The starting design is a 70-residue helical minibinder that rests its first and third helices against a helical target, a FIP-RBD domain-containing protein from Euteleostomi (possibly just one domain of it).

Target sequence: MIQPLLDLDQNRSKLKLYIGHLTALCHDRDPQILNALHPPESYHLDDNRAAWEQKLQTLTAEQLSEELEKCEHESAELQEFANAILQQIADHCPDILEQVVNALEESS

Starting binder sequence: SSRRRRRRRLRILLRALRRAARRGIPDPVAEGIIAAAEEVLNDPDATEEELDDMIRRVISALTRVFAELA

Predicted structure:
């Protein structure tokens, strides 16, 4: 029951890191690409994972289900935001996309 | 012009997905999306709607693969 929540939180953290990399590259190349985009509120949240994990241990099955739905919604919002950034890059500055992939290939 | 522009965008995004997928753990979902995108690009009669749908699918796959690599 708790493991799906832990997996979603790990993915949320990775999404935030990915979004951070994309926005930095957009800002360096053409900061106006980002002007039309609105980050979701969940992007700005500063979470304590250890405290949250301990809280999950105290929840009823109903409360865990509610938390799961909330985490799924937040994950979907972050995915849509990342997708919107990629769409802007593909439309206006596709060479940024190649820079992201080049950087990944170099960091191995 | 709009079909040609969409095909160019799809090619660029697909190239990025292939490169990113090569860096990560094998991902059958990404492999399936790559194959589907190639079929759409090889179809000279693909509509704007089919191209836009494929672009959205490739972008979603990129987000997943890039997040795994971050």
């Amino acid at each position: 029951m708790i493991q799906p929540l832990l997996d979603l939180d790990q993915n949320r953290s990775k999404l935030k890191l990915y979004i951070g990399h994309l926005t930095a590259l957009c800002h360096d190349r053409d900061p106006q690409i980002l002007n039309a985009l609105h980050p979701p509120e969940s992007y700005h949240l500063d979470d304590n994972r250890a405290a949250w994990e301990q809280k999950l241990q105290t929840l009823t099955a109903e409360q865990l289900s509610e938390e799961l739905e909330k985490c799924e919604h937040e994950s979907a919002e972050l995915q849509e935001f990342a997708n919107a950034i990629l769409q802007q890059i593909a439309d206006h500055c596709p060479d940024i996309l190649e820079q992201v992939v080049n950087a990944l290939e170099e960091s191995s | 012009s709009s079909r040609r522009r969409r095909r160019r965008r799809l090619r660029i995004l697909l190239r990025a997905l292939r490169r990113a997928a090569r860096r990560g753990i094998p991902d059958p979902v990404a492999e399936g999306i790559i194959a589907a995108a190639e079929e759409v690009l090889n179809d000279p009669d693909a509509t704007e709607e089919e191209l836009d749908d494929m672009i959205r699918r490739v972008i979603s796959a990129l987000t997943r693969v890039f997040a795994e690599l971050a």

On binder helix 1, I12, L13 and A16 cover the target's A90, P94 and L97, while R9, R15 and R19 form salt bridges with the target's D91, E98 and E105. On helix 3, I59 and T63 lie near target N83, and F66 sits among target Y18, L97, V100, V101 and L104.

All structures and outcomes here are computed predictions, untested by experiment. Each mutant is compared with the baseline, the best design so far.

Q: What does R9H, in binder helix 1, do to the starting design?

A: It is predicted to be harmful. Arginine lies against target D91 and pairs with its negative charge. Histidine instead touches target A90 and P94 and hydrogen-bonds to the A90 backbone. A shorter, mostly neutral ring seems a poor replacement for a long, positive side chain here, so R9 stays.

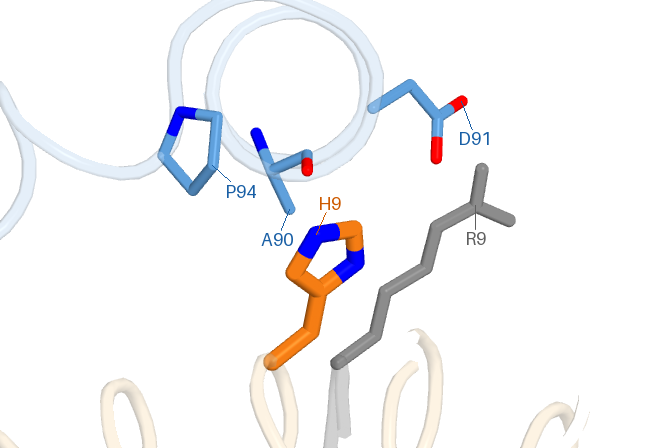
R9H is shown near target A90, D91 and P94, with the old side chain in gray, the new one in orange and the target's residues in blue. The close-ups each come from a single predicted structure, whose polar contacts are dashed; some don't hold up in repeat predictions, and the text doesn't count them.

Q: How does A70Q, in the loop at the binder's C-terminus, fare?

A: This substitution is expected to enhance affinity. Alanine only grazes target K14, L17 and Y18, whereas glutamine settles against them and hydrogen-bonds to target H21. Its extra length and polar tip probably engage surface that a methyl group can hardly reach. A70Q joins the baseline.

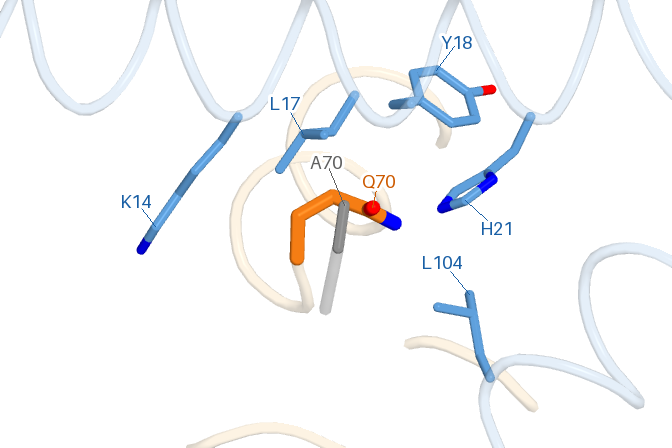
A70Q is shown with target K14, L17, Y18 and H21.

Q: What follows from S60R in binder helix 3?

A: Predicted affinity is about the same. Serine hydrogen-bonds to target N83, while arginine makes only glancing contact with it, suggesting that this bond is dispensable. The baseline keeps S60.

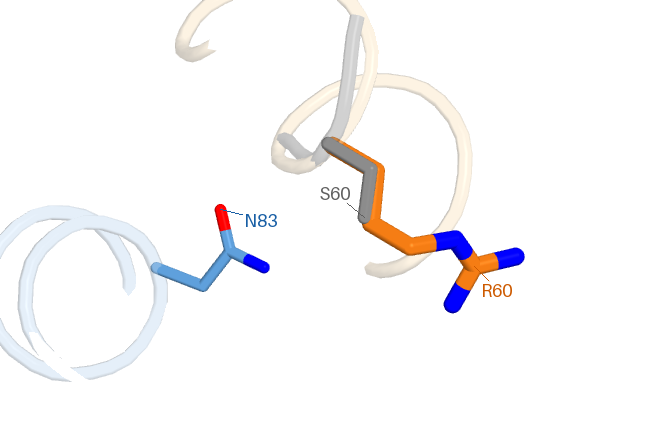
S60R is shown beside target N83.

Q: What is the effect of A67Q, late in binder helix 3?

A: It is computed to be unfavorable. Alanine fits against target K14 and L15. Glutamine keeps L15 and adds a hydrogen bond to the backbone of target N11, but gives up K14. The new bond may not repay the cost of confining a long polar side chain here. A67 is retained.

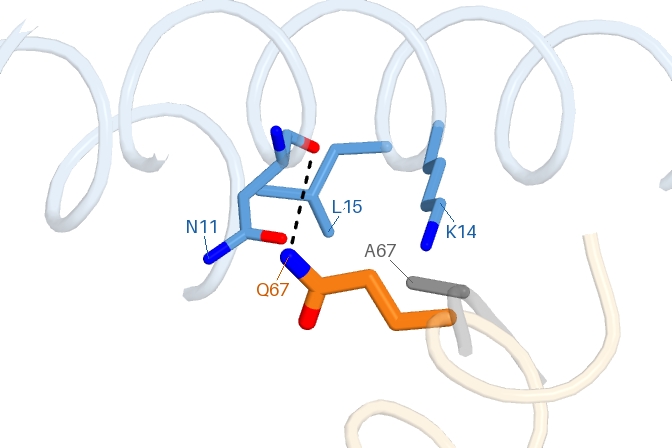
A67Q is shown with target N11, K14 and L15.

Q: How does binder helix 1 respond to R9F?

A: Predicted affinity decreases sharply. Arginine pairs with target D91, which phenylalanine has no charge to do. The mutant cannot be placed reliably on the target, so its contacts are unknown, though a nonpolar ring plausibly suits this acidic neighborhood poorly. R9 remains.

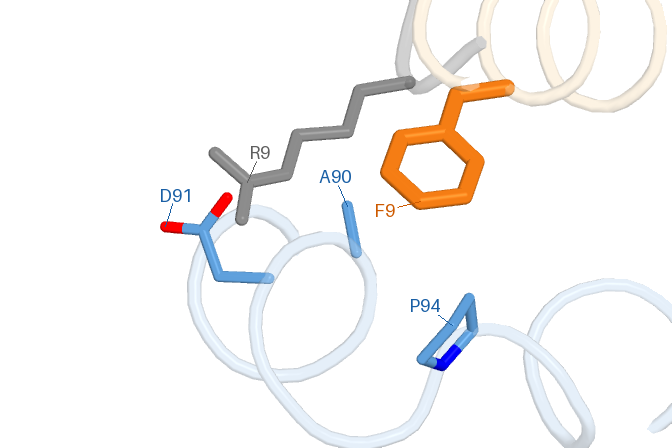
R9F is shown with target A90, D91 and P94.

Q: What happens when T63W puts a large aromatic residue in binder helix 3?

A: The substitution is predicted to be harmless, with no clear gain. Like threonine, tryptophan touches target Y18 and hydrogen-bonds to N83, and it also reaches target L15, A82 and L86. Elsewhere, binder R9 shifts toward target Q87, while binder I59 loses target L86 and binder S60 loses its bond to N83. Gains and losses may cancel, and T63 stays.

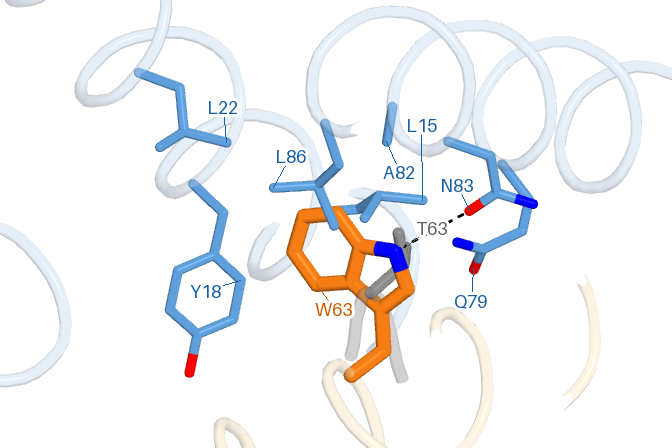
T63W is shown among target L15, Y18, A82, N83 and L86.

Q: What does Q70H do at the binder's last position?

A: It is computed to be roughly neutral. Histidine preserves the contacts with target L17 and Y18 and the hydrogen bond to H21, trading target K14 for L104. Either polar side chain appears long enough to serve here. The baseline keeps Q70.

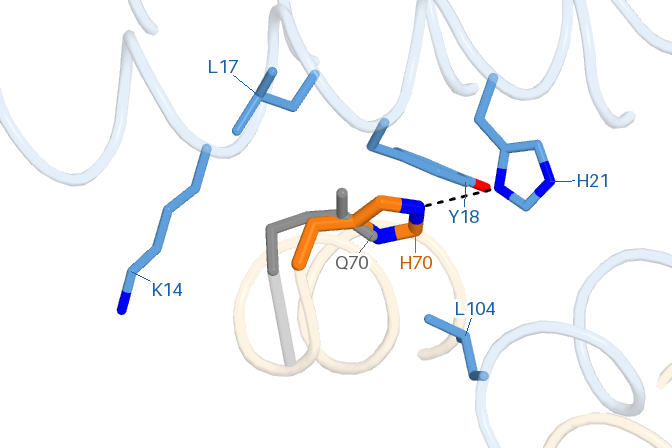
Q70H is shown with target K14, L17, Y18, H21 and L104.

Q: How does the helix 3 mutant A67V compare with the baseline?

A: Affinity is expected to change little. Valine meets target K14 and L15 just as alanine does, although binder Q70 loses contact with target Y18. The branched side chain seems to fit in this setting without adding anything, and it is not adopted.

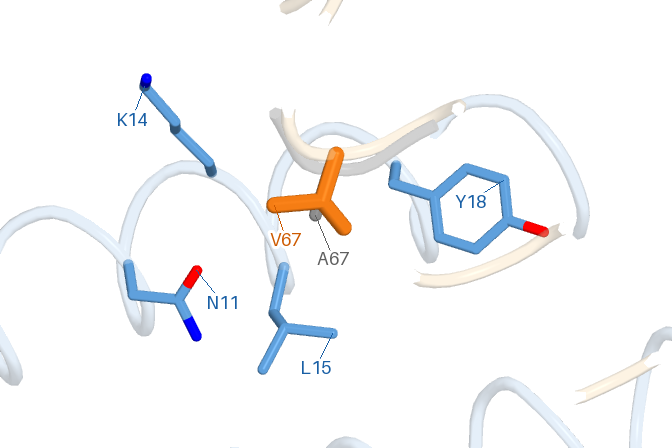
A67V is shown with target N11, K14, L15 and Y18.

Q: What comes of R23K, which exchanges positive residues in binder helix 1?

A: Predicted affinity holds about steady. Both side chains rest against target E105, and their shared charge and long shape probably make them interchangeable beside this glutamate. R23 is kept.

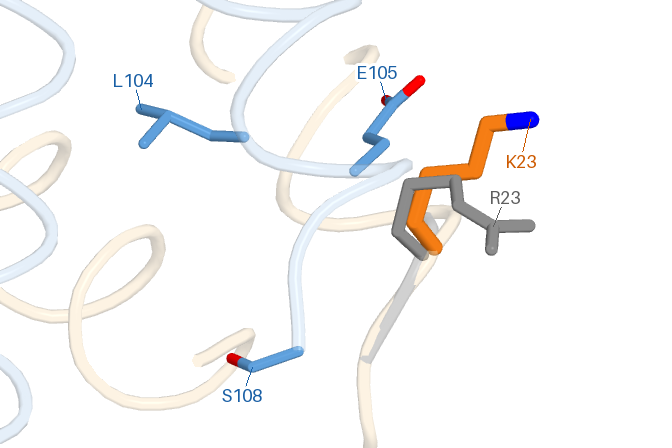
R23K is shown near target L104, E105 and S108.

Q: How does F66L, in binder helix 3, turn out?

A: It is expected to reduce affinity. Phenylalanine spans a hydrophobic patch of target Y18, L97, V100, V101 and L104, of which leucine reaches only Y18 and L104. Binder L69 also loses target L104. A new salt bridge between binder E68 and target K14 apparently cannot make up for the poorer coverage, so F66 stays.

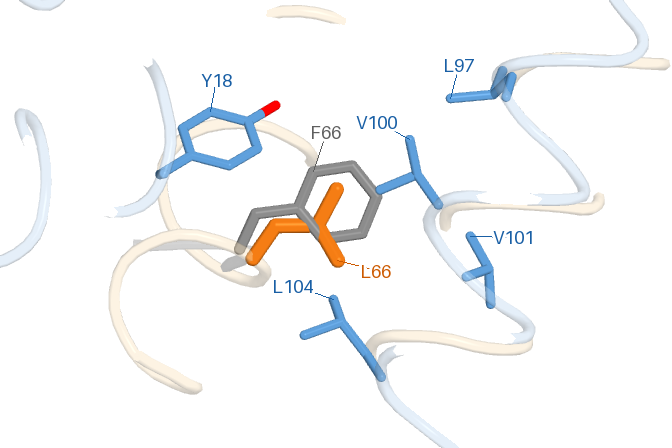
F66L is shown with target Y18, L97, V100, V101 and L104.

Q: What is the result of E68M, near the end of binder helix 3?

A: The substitution is predicted to be helpful. Local contacts do not explain why, since glutamate in the baseline and methionine in the mutant both only brush target K14. The changes appear on helix 1, where binder R8 gains contact with target P94 and a salt bridge to D95. Binder R9 exchanges its salt bridge with target D91 for a hydrogen bond to the A90 backbone, and binder L13 leaves A90. This rearrangement may contribute. E68M is carried forward alongside A70Q.

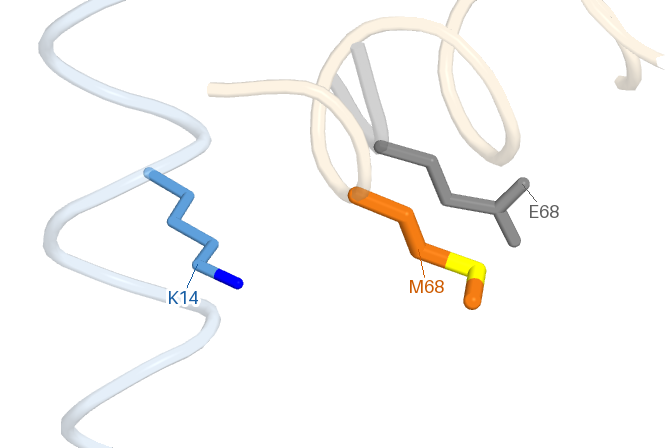
E68M is shown beside target K14.

Q: What does R56N, earlier in binder helix 3, do to this baseline?

A: It is computed to be strongly unfavorable. Neither residue makes more than marginal contact with target Q87, so direct contacts do not account for it. Binder R8 loses target P94 and D95, and binder R9 returns to its salt bridge with target D91. The arginine might matter through its charge or by supporting the helix, which asparagine does poorly. R56 is retained.

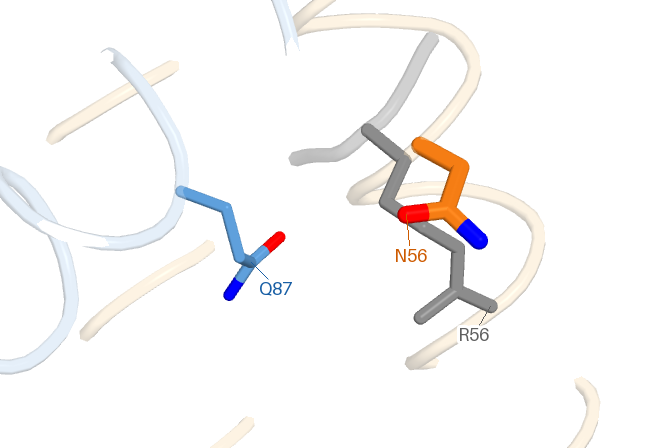
R56N is shown beside target Q87.

Q: With E68M in place, how does R9F fare in the binder?

A: It is predicted to be very harmful again. In this baseline, arginine hydrogen-bonds to the backbone of target A90 and D91 and leans on L97. The phenylalanine side chain cannot form those bonds, and the mutant again has no trustworthy placement. Position 9 appears to favor a long hydrogen-bond donor in either arrangement, and R9 stays.

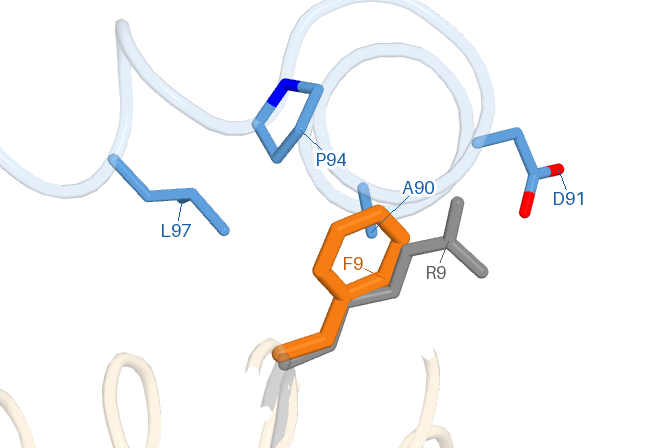
R9F is shown with target A90, D91, P94 and L97.

Q: What happens when S60D brings a negative charge to binder helix 3?

A: Predicted affinity decreases greatly. Serine now scarcely reaches target N83, and aspartate forms a hydrogen bond to it, yet binder R8 loses target P94 and D95 and binder R9 loses its bond to target A90. Since arginine was tolerated here on an earlier baseline, the cause may be negative charge or aspartate's weak helix preference, more than size. S60 is kept.

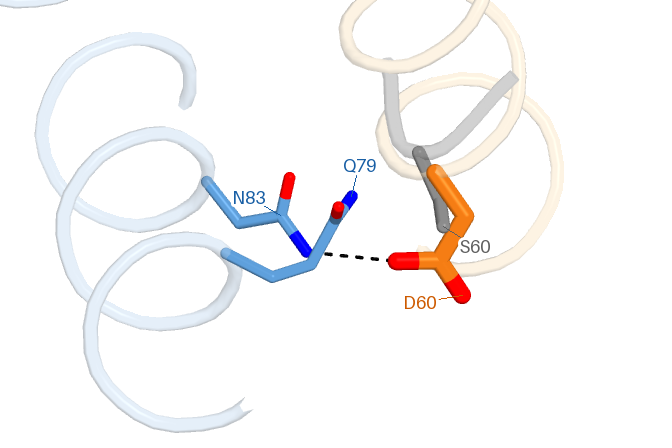
S60D is shown with target Q79 and N83.

Q: What does A67V do now that the neighboring binder residue is M68?

A: This time it is expected to reduce affinity. Alanine touches target L15, and valine extends that to K14 and Y18, but binder R8 parts from target P94 and D95, and binder R9 from the target A90 backbone. Added bulk may disturb a helix 1 arrangement that the earlier baseline lacked, which would explain why the same substitution was neutral there. A67 remains.

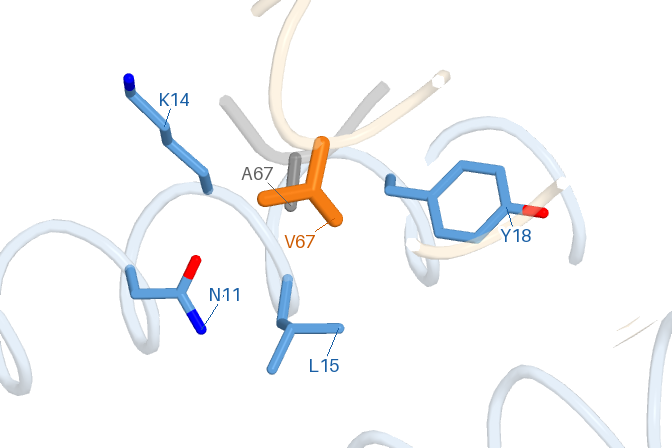
A67V is shown near target K14, L15 and Y18.

Q: What is the effect of T63S, in binder helix 3?

A: The mutant is computed to be highly unfavorable. Serine keeps threonine's contact with target Y18 and its bond to N83, and even adds a hydrogen bond to Y18, so local contacts offer little explanation. Binder R8 again loses target P94 and D95. As tryptophan was tolerated earlier, some nonpolar bulk may be needed here to seat the helix. T63 stays.

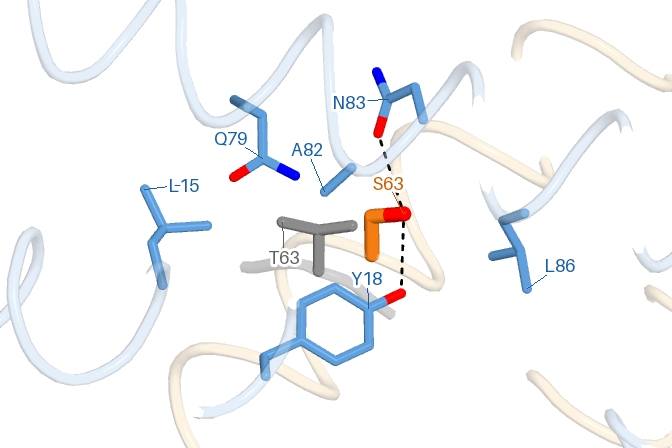
T63S is shown among target L15, Y18, N83 and L86.

Q: How does I12N, in binder helix 1, compare with the baseline?

A: A large decrease in affinity is predicted. Isoleucine nestles against target P94, L97 and E98, whereas asparagine merely skims P94. Binder R8 also loses target P94 and D95, and binder R9 its bond to target A90. A polar amide is probably a poor cover for this largely nonpolar spot, and I12 is kept.

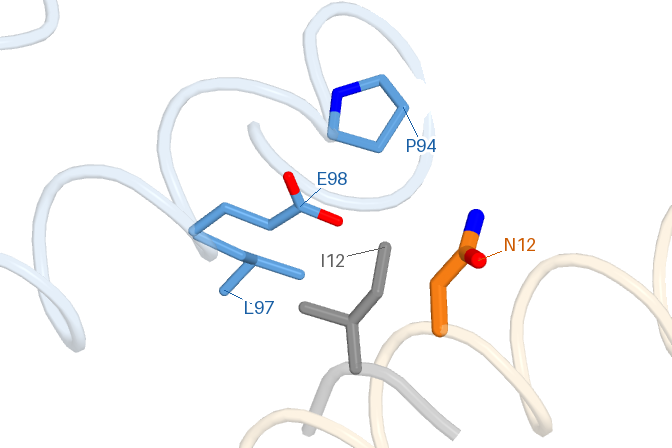
I12N is shown with target P94, L97 and E98.

The best design overall carries A70Q and E68M. It is predicted to bind far better than the starting design, and its interface is modelled with confidence.

Final binder sequence: SSRRRRRRRLRILLRALRRAARRGIPDPVAEGIIAAAEEVLNDPDATEEELDDMIRRVISALTRVFAMLQ

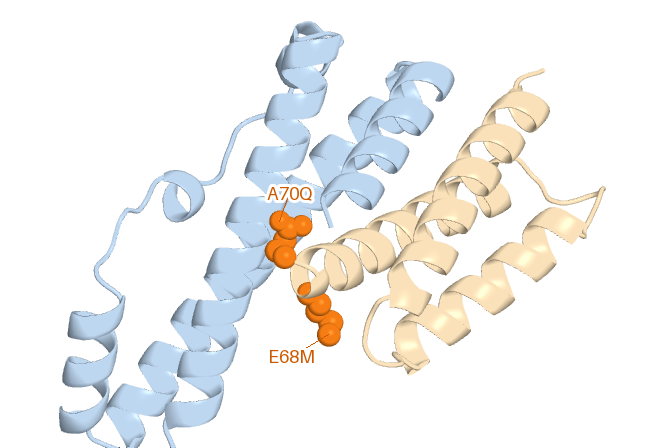
The whole final complex is shown with the target in pale blue, the binder in pale orange and the side chains changed by E68M and A70Q as orange spheres.

The predictions favor a binder that covers the target's nonpolar surface and borders it with long polar side chains. On binder helix 1, that means a hydrophobic residue at 12 against target P94 and L97, and arginine at 9 near target A90 and D91. Binder R8, R15 and R19 pair with target D95, E98 and E105 in the final model, although no substitution tests them directly. Either arginine or lysine serves at 23.

Along binder helix 3 and its tail, the predictions favor phenylalanine at 66 against target Y18 and L104, a residue at 63 that combines some bulk with a hydrogen bond to target N83, and a small alanine at 67 beside target L15. Glutamine or histidine suits position 70, reaching target L17 and Y18. Methionine is preferred to glutamate at 68, and arginine to asparagine at 56, for reasons their own contacts do not reveal.

The binder changes to avoid, by these predictions, are histidine or phenylalanine at 9, asparagine at 12, aspartate at 60, smaller side chains at 63 or 66, and larger ones at 67. An added hydrogen bond is not enough reason to keep a substitution, since several mutants gain one and still lose predicted affinity.